The target is a BolA family transcriptional regulator from Pseudomonadota.

Target sequence (residues cited without a prefix): MIDPEQIKGWIAESLACDHVQVDGDGHHFEAVIVSPAFRGKSRVQQHQLVYAALGERMRADIHALSMKTFTPEDWQQAGRG

Starting antibody Fv (heavy chain H:, light chain L:, each numbered sequentially): VH: QVQLVQSGAEVKKPGSSVKVSCKASGGTFSYNILSWVRQAPGQGLEWMGWIIPIWGLTNYAQKFQGRVIITADESSNTAYMELNSLKSEDTAVYYCAKKVHVNDPSSGKKKNYSDFIWGQGTMVTVSS VL: DIVLTQTPLSLPVSLGDQASISCRSSQSLLNGNGNTFLHWYLQKPGQSPKLLIYKVSNRVSGVPDRFSGSGSGTDFTLKISRVEAEDLGVYFCSQLTHGPMYTFGAGTKLELK

The predicted pose of the binder on its target:
């Protein structure tokens, strides 16, 4: 059973992030990810970067992950900066 | 264990192109970031770009933008780096490198780090 | 773009010497999540780089304790307390702070006097 802190750690170690938050019940997870790597990327491409950061763990260990992705600039504009 | 096997050495003339292959064996690199890095003789490492093979999403270093094309064929577990308009300063060993996650046994289960599995390198010599 | 500047570029030593290698970044490598992705590699002749130290100071399993890393922000150091013959080669620092972009230092050649 995977806890959200493990998923947070995997993302944060592989993708340079200004902020990562992961919640979930061990099977379904929700993430908020803020990264400069998202600049110039579509939302689909930003999600692809998160999946790549998780790598083989995405196939083996994570059943469902929904995510909201932000550039640092978009995050700051949303009042979270 | 995943191994990355690259195509053999090449000798090229200025103005031509080279396409180096990188095949994964003992695993896949579909979701993983696969990078291309080069090293000119007696010099440091220079990052060229990467691909996420399953989606074909690429990112190129500014220096190589417009000259490098990184592609992947997921069915054959092979990635390619093509460098166009070759010059003598493109003489280098070209490496593919797959990003992998490693659990640090000394820090328990909660700490991880990223490393690379490197191909053996492909020497490309550009000369008249 | 982040630039990593290594000094010295060449470091002649005798076996048993202490060696110290500097890596300076043009920007802070501390990200907003509190991580510093500054790594050290050793490349021996004819080989690909091997990771020695990750995230400033953490030795990879199997790396001898004579290797230590330190630093923060923009200034980082790799030290070897007693150089052995197997330590000779080129040392690179690297950073991954800006996600998909990797940057390497130019390298420091550790060589016998």
């Amino acid at each position: 059973m995977i806890d959200p802190e493990q998923i947070k750690g995997w993302i944060a170690e592989s993708l340079a992030c200004d902020h990562v938050q992961v919640d979930g019940d061990g099977h379904h997870f929700e993430a908020v990810i803020v990264s400069p790597a998202f600049r110039g990327k579509s939302r689909v491409q930003q999600h692809q970067l998160v999946y790549a950061a998780l790598g083989e763990r995405m196939r083996a260990d994570i059943h469902a992950l929904s995510m909201k992705t932000f550039t640092p600039e978009d995050w700051q504009q949303a009042g979270r900066g | 264990q995943v191994q990355l096997v690259q195509s053999g050495a090449e000798v090229k003339k200025p103005g031509s192109s080279v396409k180096v292959s990188c095949k994964a064996s003992g695993g896949t690199f579909s979701y993983n970031i696969l990078s291309w890095v080069r090293q000119a003789p007696g010099q440091g490492l220079e990052w060229m770009g990467w691909i996420i093979p399953i989606w074909g999403l690429t990112n190129y270093a500014q220096k190589f933008q417009g000259r490098v094309i990184i592609t992947a064929d997921e069915s054959s577990n092979t990635a390619y780096m093509e460098l166009n308009s070759l010059k003598s300063e493109d003489t280098a060993v070209y490496y593919c490198a797959k990003k992998v996650h490693v659990n640090d046994p000394s820090s328990g289960k909660k700490k991880n780090y990223s490393d690379f599995i490197w191909g053996q390198g492909t020497m490309v010599t550009v000369s008249s | 773009d982040i630039v990593l500047t290594q000094t010295p570029l060449s470091l002649p030593v005798s076996l048993g010497d202490q060696a110290s290698i500097s890596c300076r970044s043009s920007q802070s490598l501390l990200n907003g999540n509190g991580n510093t992705f500054l790594h050290w590699y050793l490349q021996k002749p004819g080989q690909s780089p091997k990771l020695l130290i990750y995230k400033v100071s953490n030795r990879v399993s199997g790396v001898p304790d004579r290797f230590s890393g330190s630093g923060s922000g923009t200034d980082f150091t790799l030290k070897i307390s007693r150089v052995e013959a197997e330590d000779l080669g080129v040392y690179f620092c690297s950073q991954l702070t800006h996600g998909p972009m990797y940057t390497f230092g130019a390298g420091t050649k550790l060589e016998l006097k």

Every structure and every effect on binding described here is predicted by computation, not measured.

## Mutant 1

Combining H:Y31->G, H:L57->G and H:S114->D reduces predicted binding relative to the starting design, the initial running best. The glycines remove side chains that pack on the target: H:Y31 in CDR-H1 against G55 and R59, and H:L57 in CDR-H2 against K41 and Q45. The aspartate adds negative charge to CDR-H3 near target E13. Any of these could matter, but the mutant cannot be placed reliably.

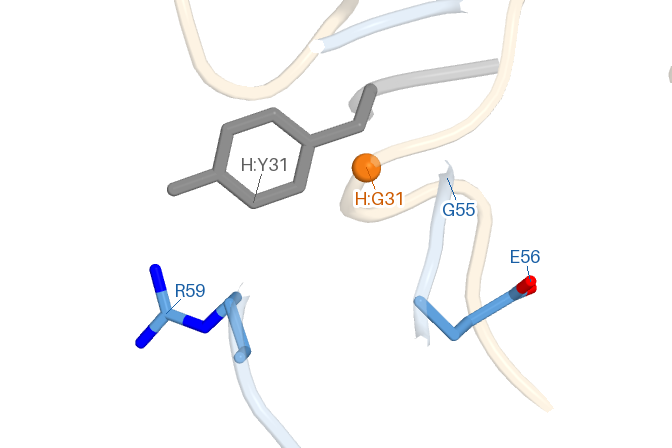
H:Y31->G with target G55, E56 and R59, showing the old side chain in gray, the new residue in orange and the target in blue. Throughout, dashed lines are the polar contacts of just the one model drawn; the description keeps to bonds found in a majority of the models.

## Mutant 2

H:I52->L, H:K99->S and L:K55->N together give a large predicted loss. In the running best, H:I52 packs on target L49 and A52, H:K99 hydrogen-bonds to the S14 backbone, and L:K55 forms a salt bridge with E13. The shorter, neutral replacements may fail to sustain the lysines' bonds, although no dependable pose is available to confirm this.

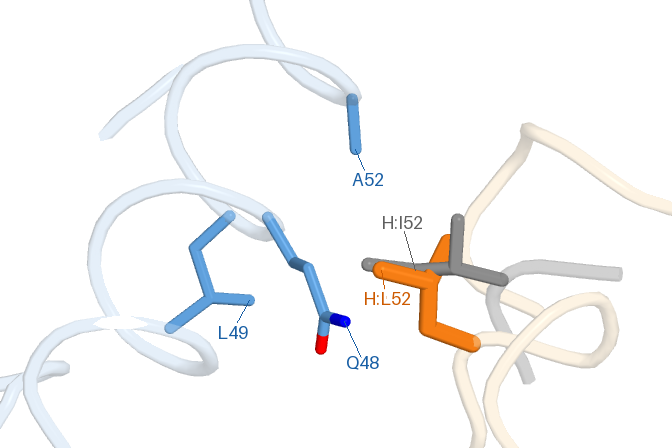
H:I52->L with target Q48, L49 and A52.

## Mutant 3

The set H:Y31->T, H:L57->Y and L:K55->R is predicted to be damaging. Threonine only grazes the patch that H:Y31 covers, and H:N103 and H:N112 lose their hydrogen bonds to target R57. The new tyrosine lies against target Q45, Q48 and L49, arginine preserves the E13 salt bridge, and H:T28 reaches E56, but these contacts apparently do not compensate.

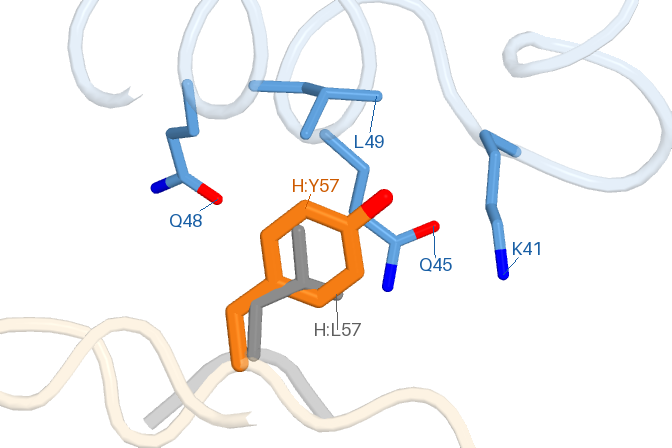
H:L57->Y with target K41, Q45, Q48 and L49.

## Mutant 4

With H:Y31->W, H:L57->I and L:G99->S, predicted binding is greatly reduced. Two packing side chains change shape, and a CDR-L3 glycine that skims target L15, A16 and A37 acquires a side chain. The modelled complex is too uncertain to reveal the cause.

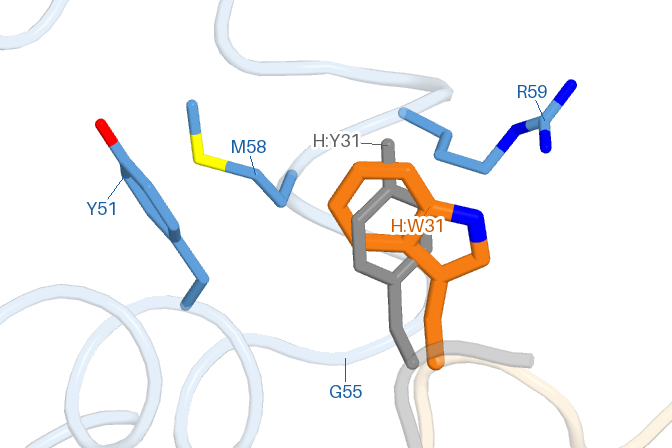
H:Y31->W with target Y51, G55, M58 and R59.

## Mutant 5

H:I52->S alone is expected to make a much weaker binder. This CDR-H2 isoleucine rests on L49 and A52 of a target helix, whereas the serine mutant finds no convincing pose. A small polar side chain probably cannot cover that hydrophobic patch.

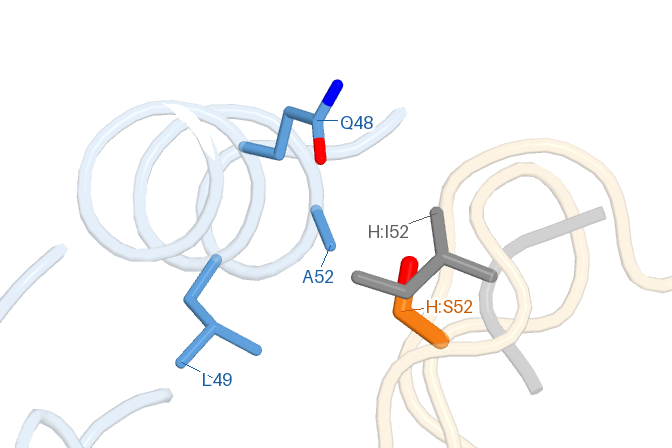
H:I52->S with target Q48, L49 and A52.

## Mutant 6

H:Y31->M, H:N112->S and L:G99->T are predicted to be tolerated, without displacing the running best. Methionine packs on target M58 instead of G55 and R59, the hydrogen bond from H:112 moves from R57 to E13, and threonine makes only glancing contacts. The mutant seems to exchange interactions of similar overall value.

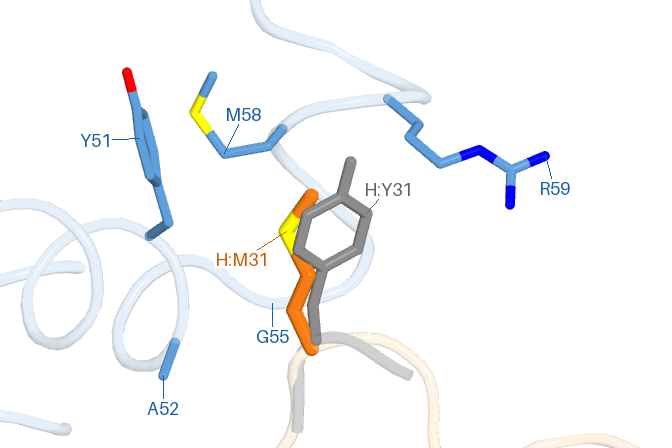
H:Y31->M with target Y51, A52, G55, M58 and R59.

## Mutant 7

The predicted effect of H:I52->E is strongly negative. No reliable pose emerges, plausibly because burying a carboxylate against target L49 and A52 strips it of water without supplying a partner. As with serine, the result suggests a need for nonpolar packing here.

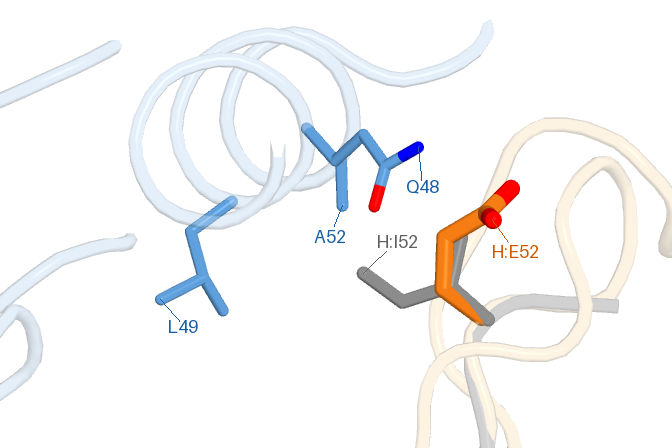
H:I52->E laid onto the earlier design's pose, with target Q48, L49 and A52.

## Mutant 8

H:T28->W with L:N31->Y leaves predicted binding essentially unchanged, and neither edit is kept. Tryptophan brings a previously unengaged CDR-H1 position against target E56 and R59. In CDR-L1, tyrosine gives up a hydrogen bond to the target C17 backbone and leans on A16. The added aromatic packing brings no evident net benefit.

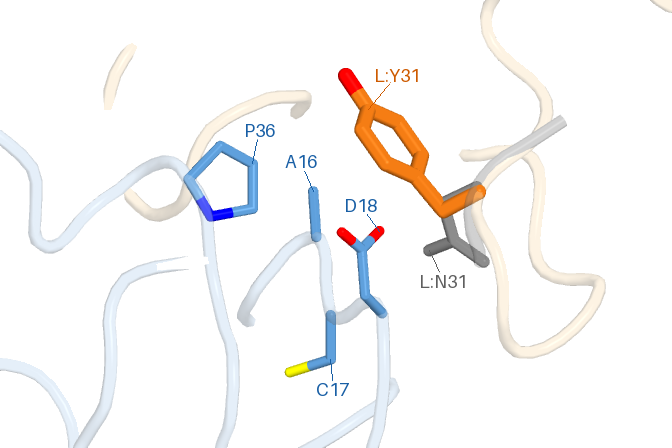
L:N31->Y with target A16, C17, D18 and P36.

## Mutant 9

H:N112->L is predicted to be tolerated, and the running best stands. This CDR-H3 position trades a hydrogen bond to target R57 for packing on W10. H:N103 also releases R57, while H:K98 gains a salt bridge with E56, so the changes may cancel.

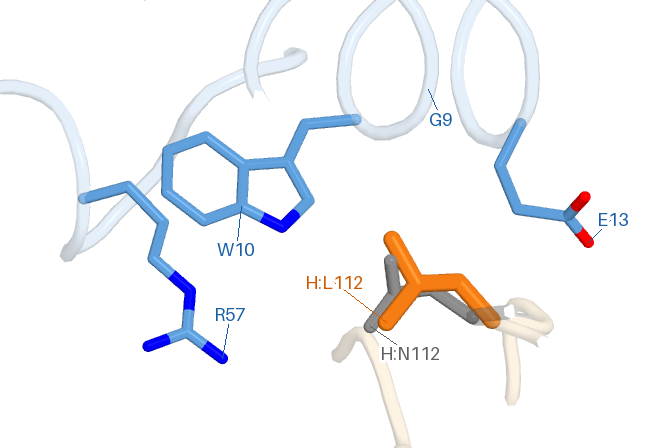
H:N112->L with target G9, W10, E13 and R57.

## Mutant 10

H:I33->L is predicted to be advantageous and enters the running best. The contacts do not readily explain why: this CDR-H1 residue loses steady packing on target A52, and H:N112 loses its bond to R57. New packing of H:Y31 on Y51 and H:K99 on S14 may point to an indirect effect on neighbouring residues.

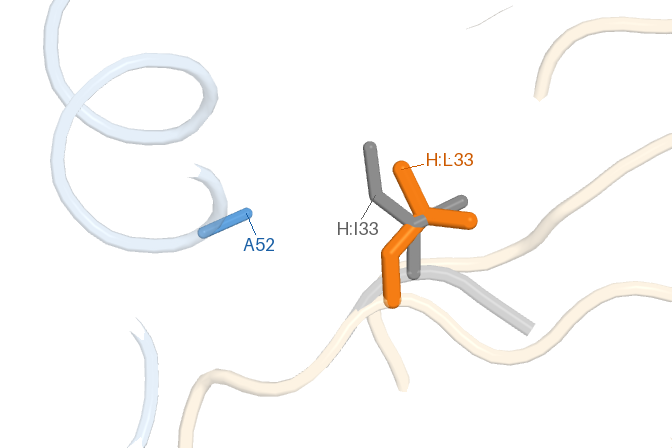
H:I33->L with target A52.

## Mutant 11

H:L57->Q and H:N103->D give a predicted gain, and both are carried forward. Where leucine packs on target Q45 and L49, glutamine still lies against Q45 and hydrogen-bonds to K41, Q48 and the Q45 backbone. In CDR-H3, aspartate turns a hydrogen bond with target R57 into a salt bridge, although the positive H:K109 also comes close to R57. Both edits appear to suit their polar surroundings, but their contributions cannot be separated.

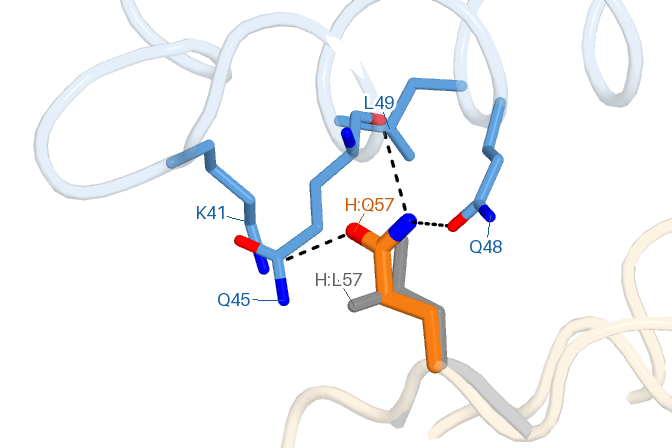
H:L57->Q with target K41, Q45, Q48 and L49.

## Mutant 12

H:Y31->V, H:K99->L and L:Y102->H are predicted to be severely damaging. In the running best, H:Y31 covers target Y51, G55 and M58, H:K99 hydrogen-bonds to S14, and L:Y102 merely brushes S14. Valine offers less surface and leucine's side chain cannot form that bond, but the new contacts cannot be modelled with confidence.

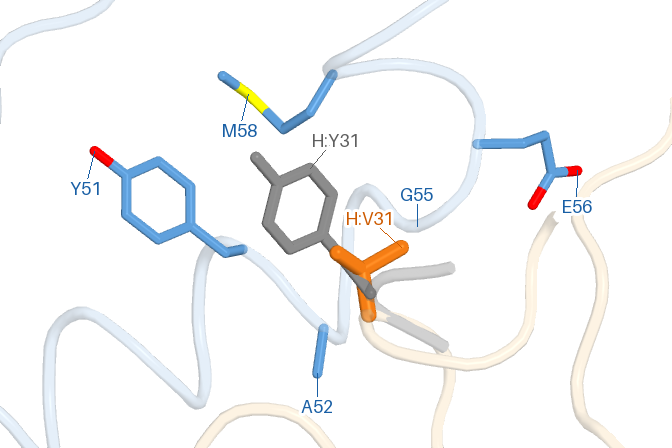
H:Y31->V laid onto the earlier design's pose, with target Y51, A52, G55, E56 and M58.

## Mutant 13

Pairing H:T58->P with L:H39->K produces a large predicted loss. Direct contacts do not account for it, since H:T58 hardly meets target K41 and L:H39 has no stable target partner. The mutant's pose is unresolved; proline might distort CDR-H2, or lysine might disturb the antibody's own packing.

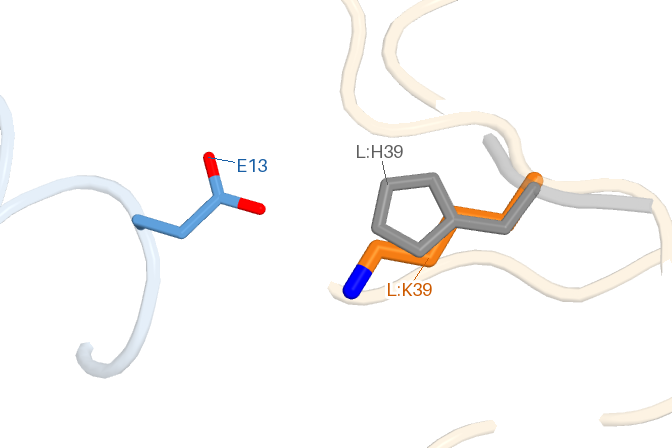
L:H39->K laid onto the earlier design's pose, with target E13.

## Mutant 14

The mutant carrying H:K99->N and H:D103->Q is expected to be a weaker binder. Neither neutral amide holds a steady contact, so the hydrogen bond from H:99 to target S14 and the salt bridge from H:103 to R57 both disappear. At least one of these charged CDR-H3 residues therefore appears useful.

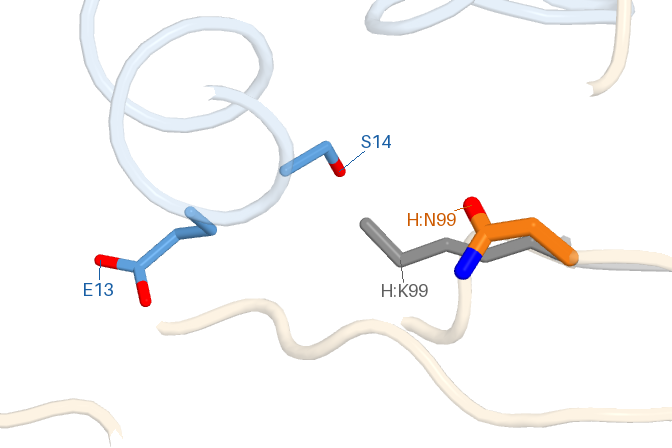
H:K99->N with target E13 and S14.

## Mutant 15

For L:G32->D, the predicted effect is negative. The CDR-L1 glycine lightly touches target C17 and D18, whereas aspartate presses against D18, making charge repulsion a likely cause. Elsewhere, H:Y31 and H:N32 lose packing on target Y51 and G55, respectively.

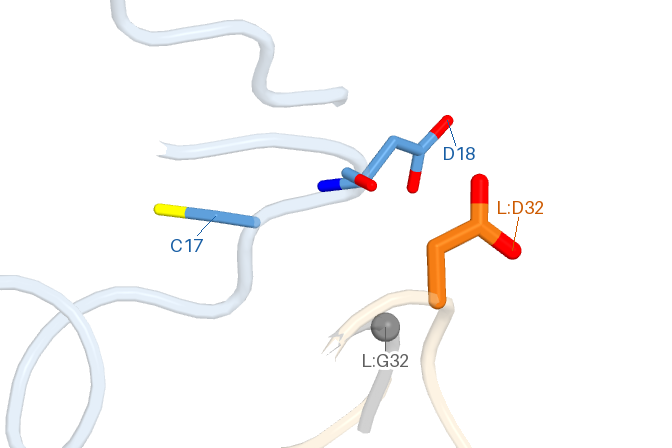
L:G32->D with target C17 and D18.

## Mutant 16

With H:W55->F, H:H101->L and L:N31->T, predicted binding is improved, and all three join the running best. Phenylalanine preserves the CDR-H2 packing on target Q48 and Y51 with a smaller ring. Leucine keeps the histidine's packing on W10 and R57 and forms a backbone hydrogen bond with R57, giving up contacts with E13, A53, L54 and E56. Threonine settles against A16, where asparagine only grazes A12. H:K98 also gains a salt bridge with E56, and H:K109 no longer sits near the like-charged R57. The benefit cannot be assigned to one edit.

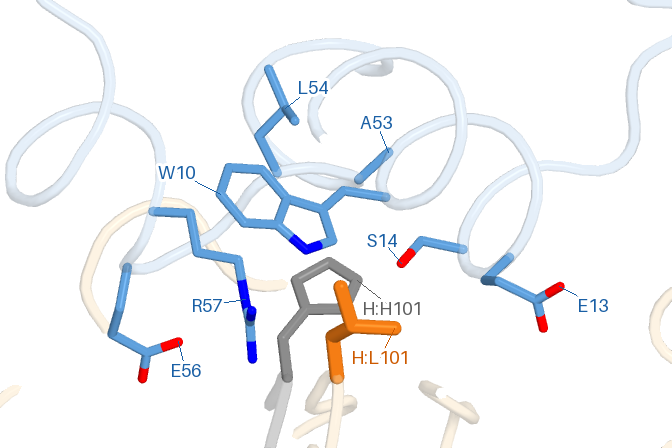
H:H101->L with target W10, E13, S14, A53, L54, E56 and R57.

## Mutant 17

H:T58->D, H:S114->K and L:K55->W sharply reduce predicted binding. Aspartate remains in marginal contact with target K41. Lysine packs on S14 but forfeits the serine's hydrogen bond to the E13 backbone, and tryptophan touches E13 without a salt bridge. H:K99 also loses its bond to the S14 backbone. Added packing seems a poor substitute for these polar interactions.

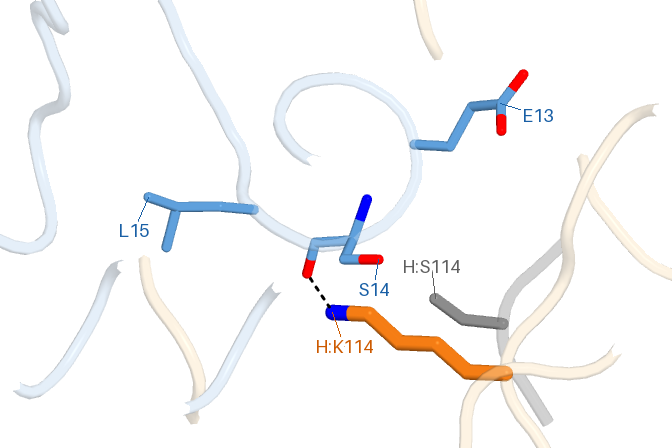
H:S114->K with target E13, S14 and L15.

## Final design and target preferences

The best design overall is mutant 16, which carries H:I33->L, H:W55->F, H:L57->Q, H:H101->L, H:N103->D and L:N31->T. Its interface is confidently modelled, and its predicted gain over the start is large.

Final sequence: VH: QVQLVQSGAEVKKPGSSVKVSCKASGGTFSYNLLSWVRQAPGQGLEWMGWIIPIFGQTNYAQKFQGRVIITADESSNTAYMELNSLKSEDTAVYYCAKKVLVDDPSSGKKKNYSDFIWGQGTMVTVSS VL: DIVLTQTPLSLPVSLGDQASISCRSSQSLLTGNGNTFLHWYLQKPGQSPKLLIYKVSNRVSGVPDRFSGSGSGTDFTLKISRVEAEDLGVYFCSQLTHGPMYTFGAGTKLELK

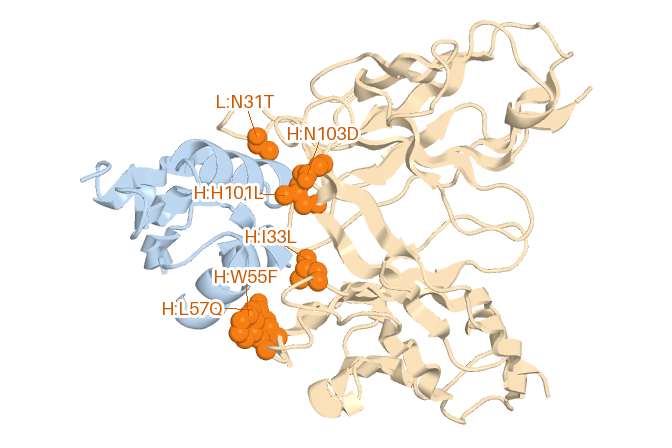
The final complex, with the target pale blue, the binder pale orange and side chains that differ from the start as orange spheres.

The predictions favor hydrophobic packing on the target helix around L49, Y51 and A52, supplied by H:Y31, H:L33, H:W50, H:I52 and H:F55. Single edits support isoleucine at H:52 and leucine at H:33. Nearby, H:L101 covers target W10 and R57.

Around this patch they favor matched polar partners, although that evidence comes from combined edits. These are glutamine at H:57 for target K41, Q45 and Q48, an acid at H:103 for R57, a positive side chain at L:55 for E13, and hydrogen-bond donors at H:99 and H:114 for the S14 and E13 backbone. In the final model, H:K98 also pairs with target E56, and L:G32 and L:N33 hydrogen-bond to D18 and C17.

The predictions most directly disfavor a small polar or acidic residue at H:52 and an acid at L:32, beside target D18. Less directly, they argue against shrinking H:31 to glycine, threonine or valine, and against removing the charges at H:99, H:103 and L:55.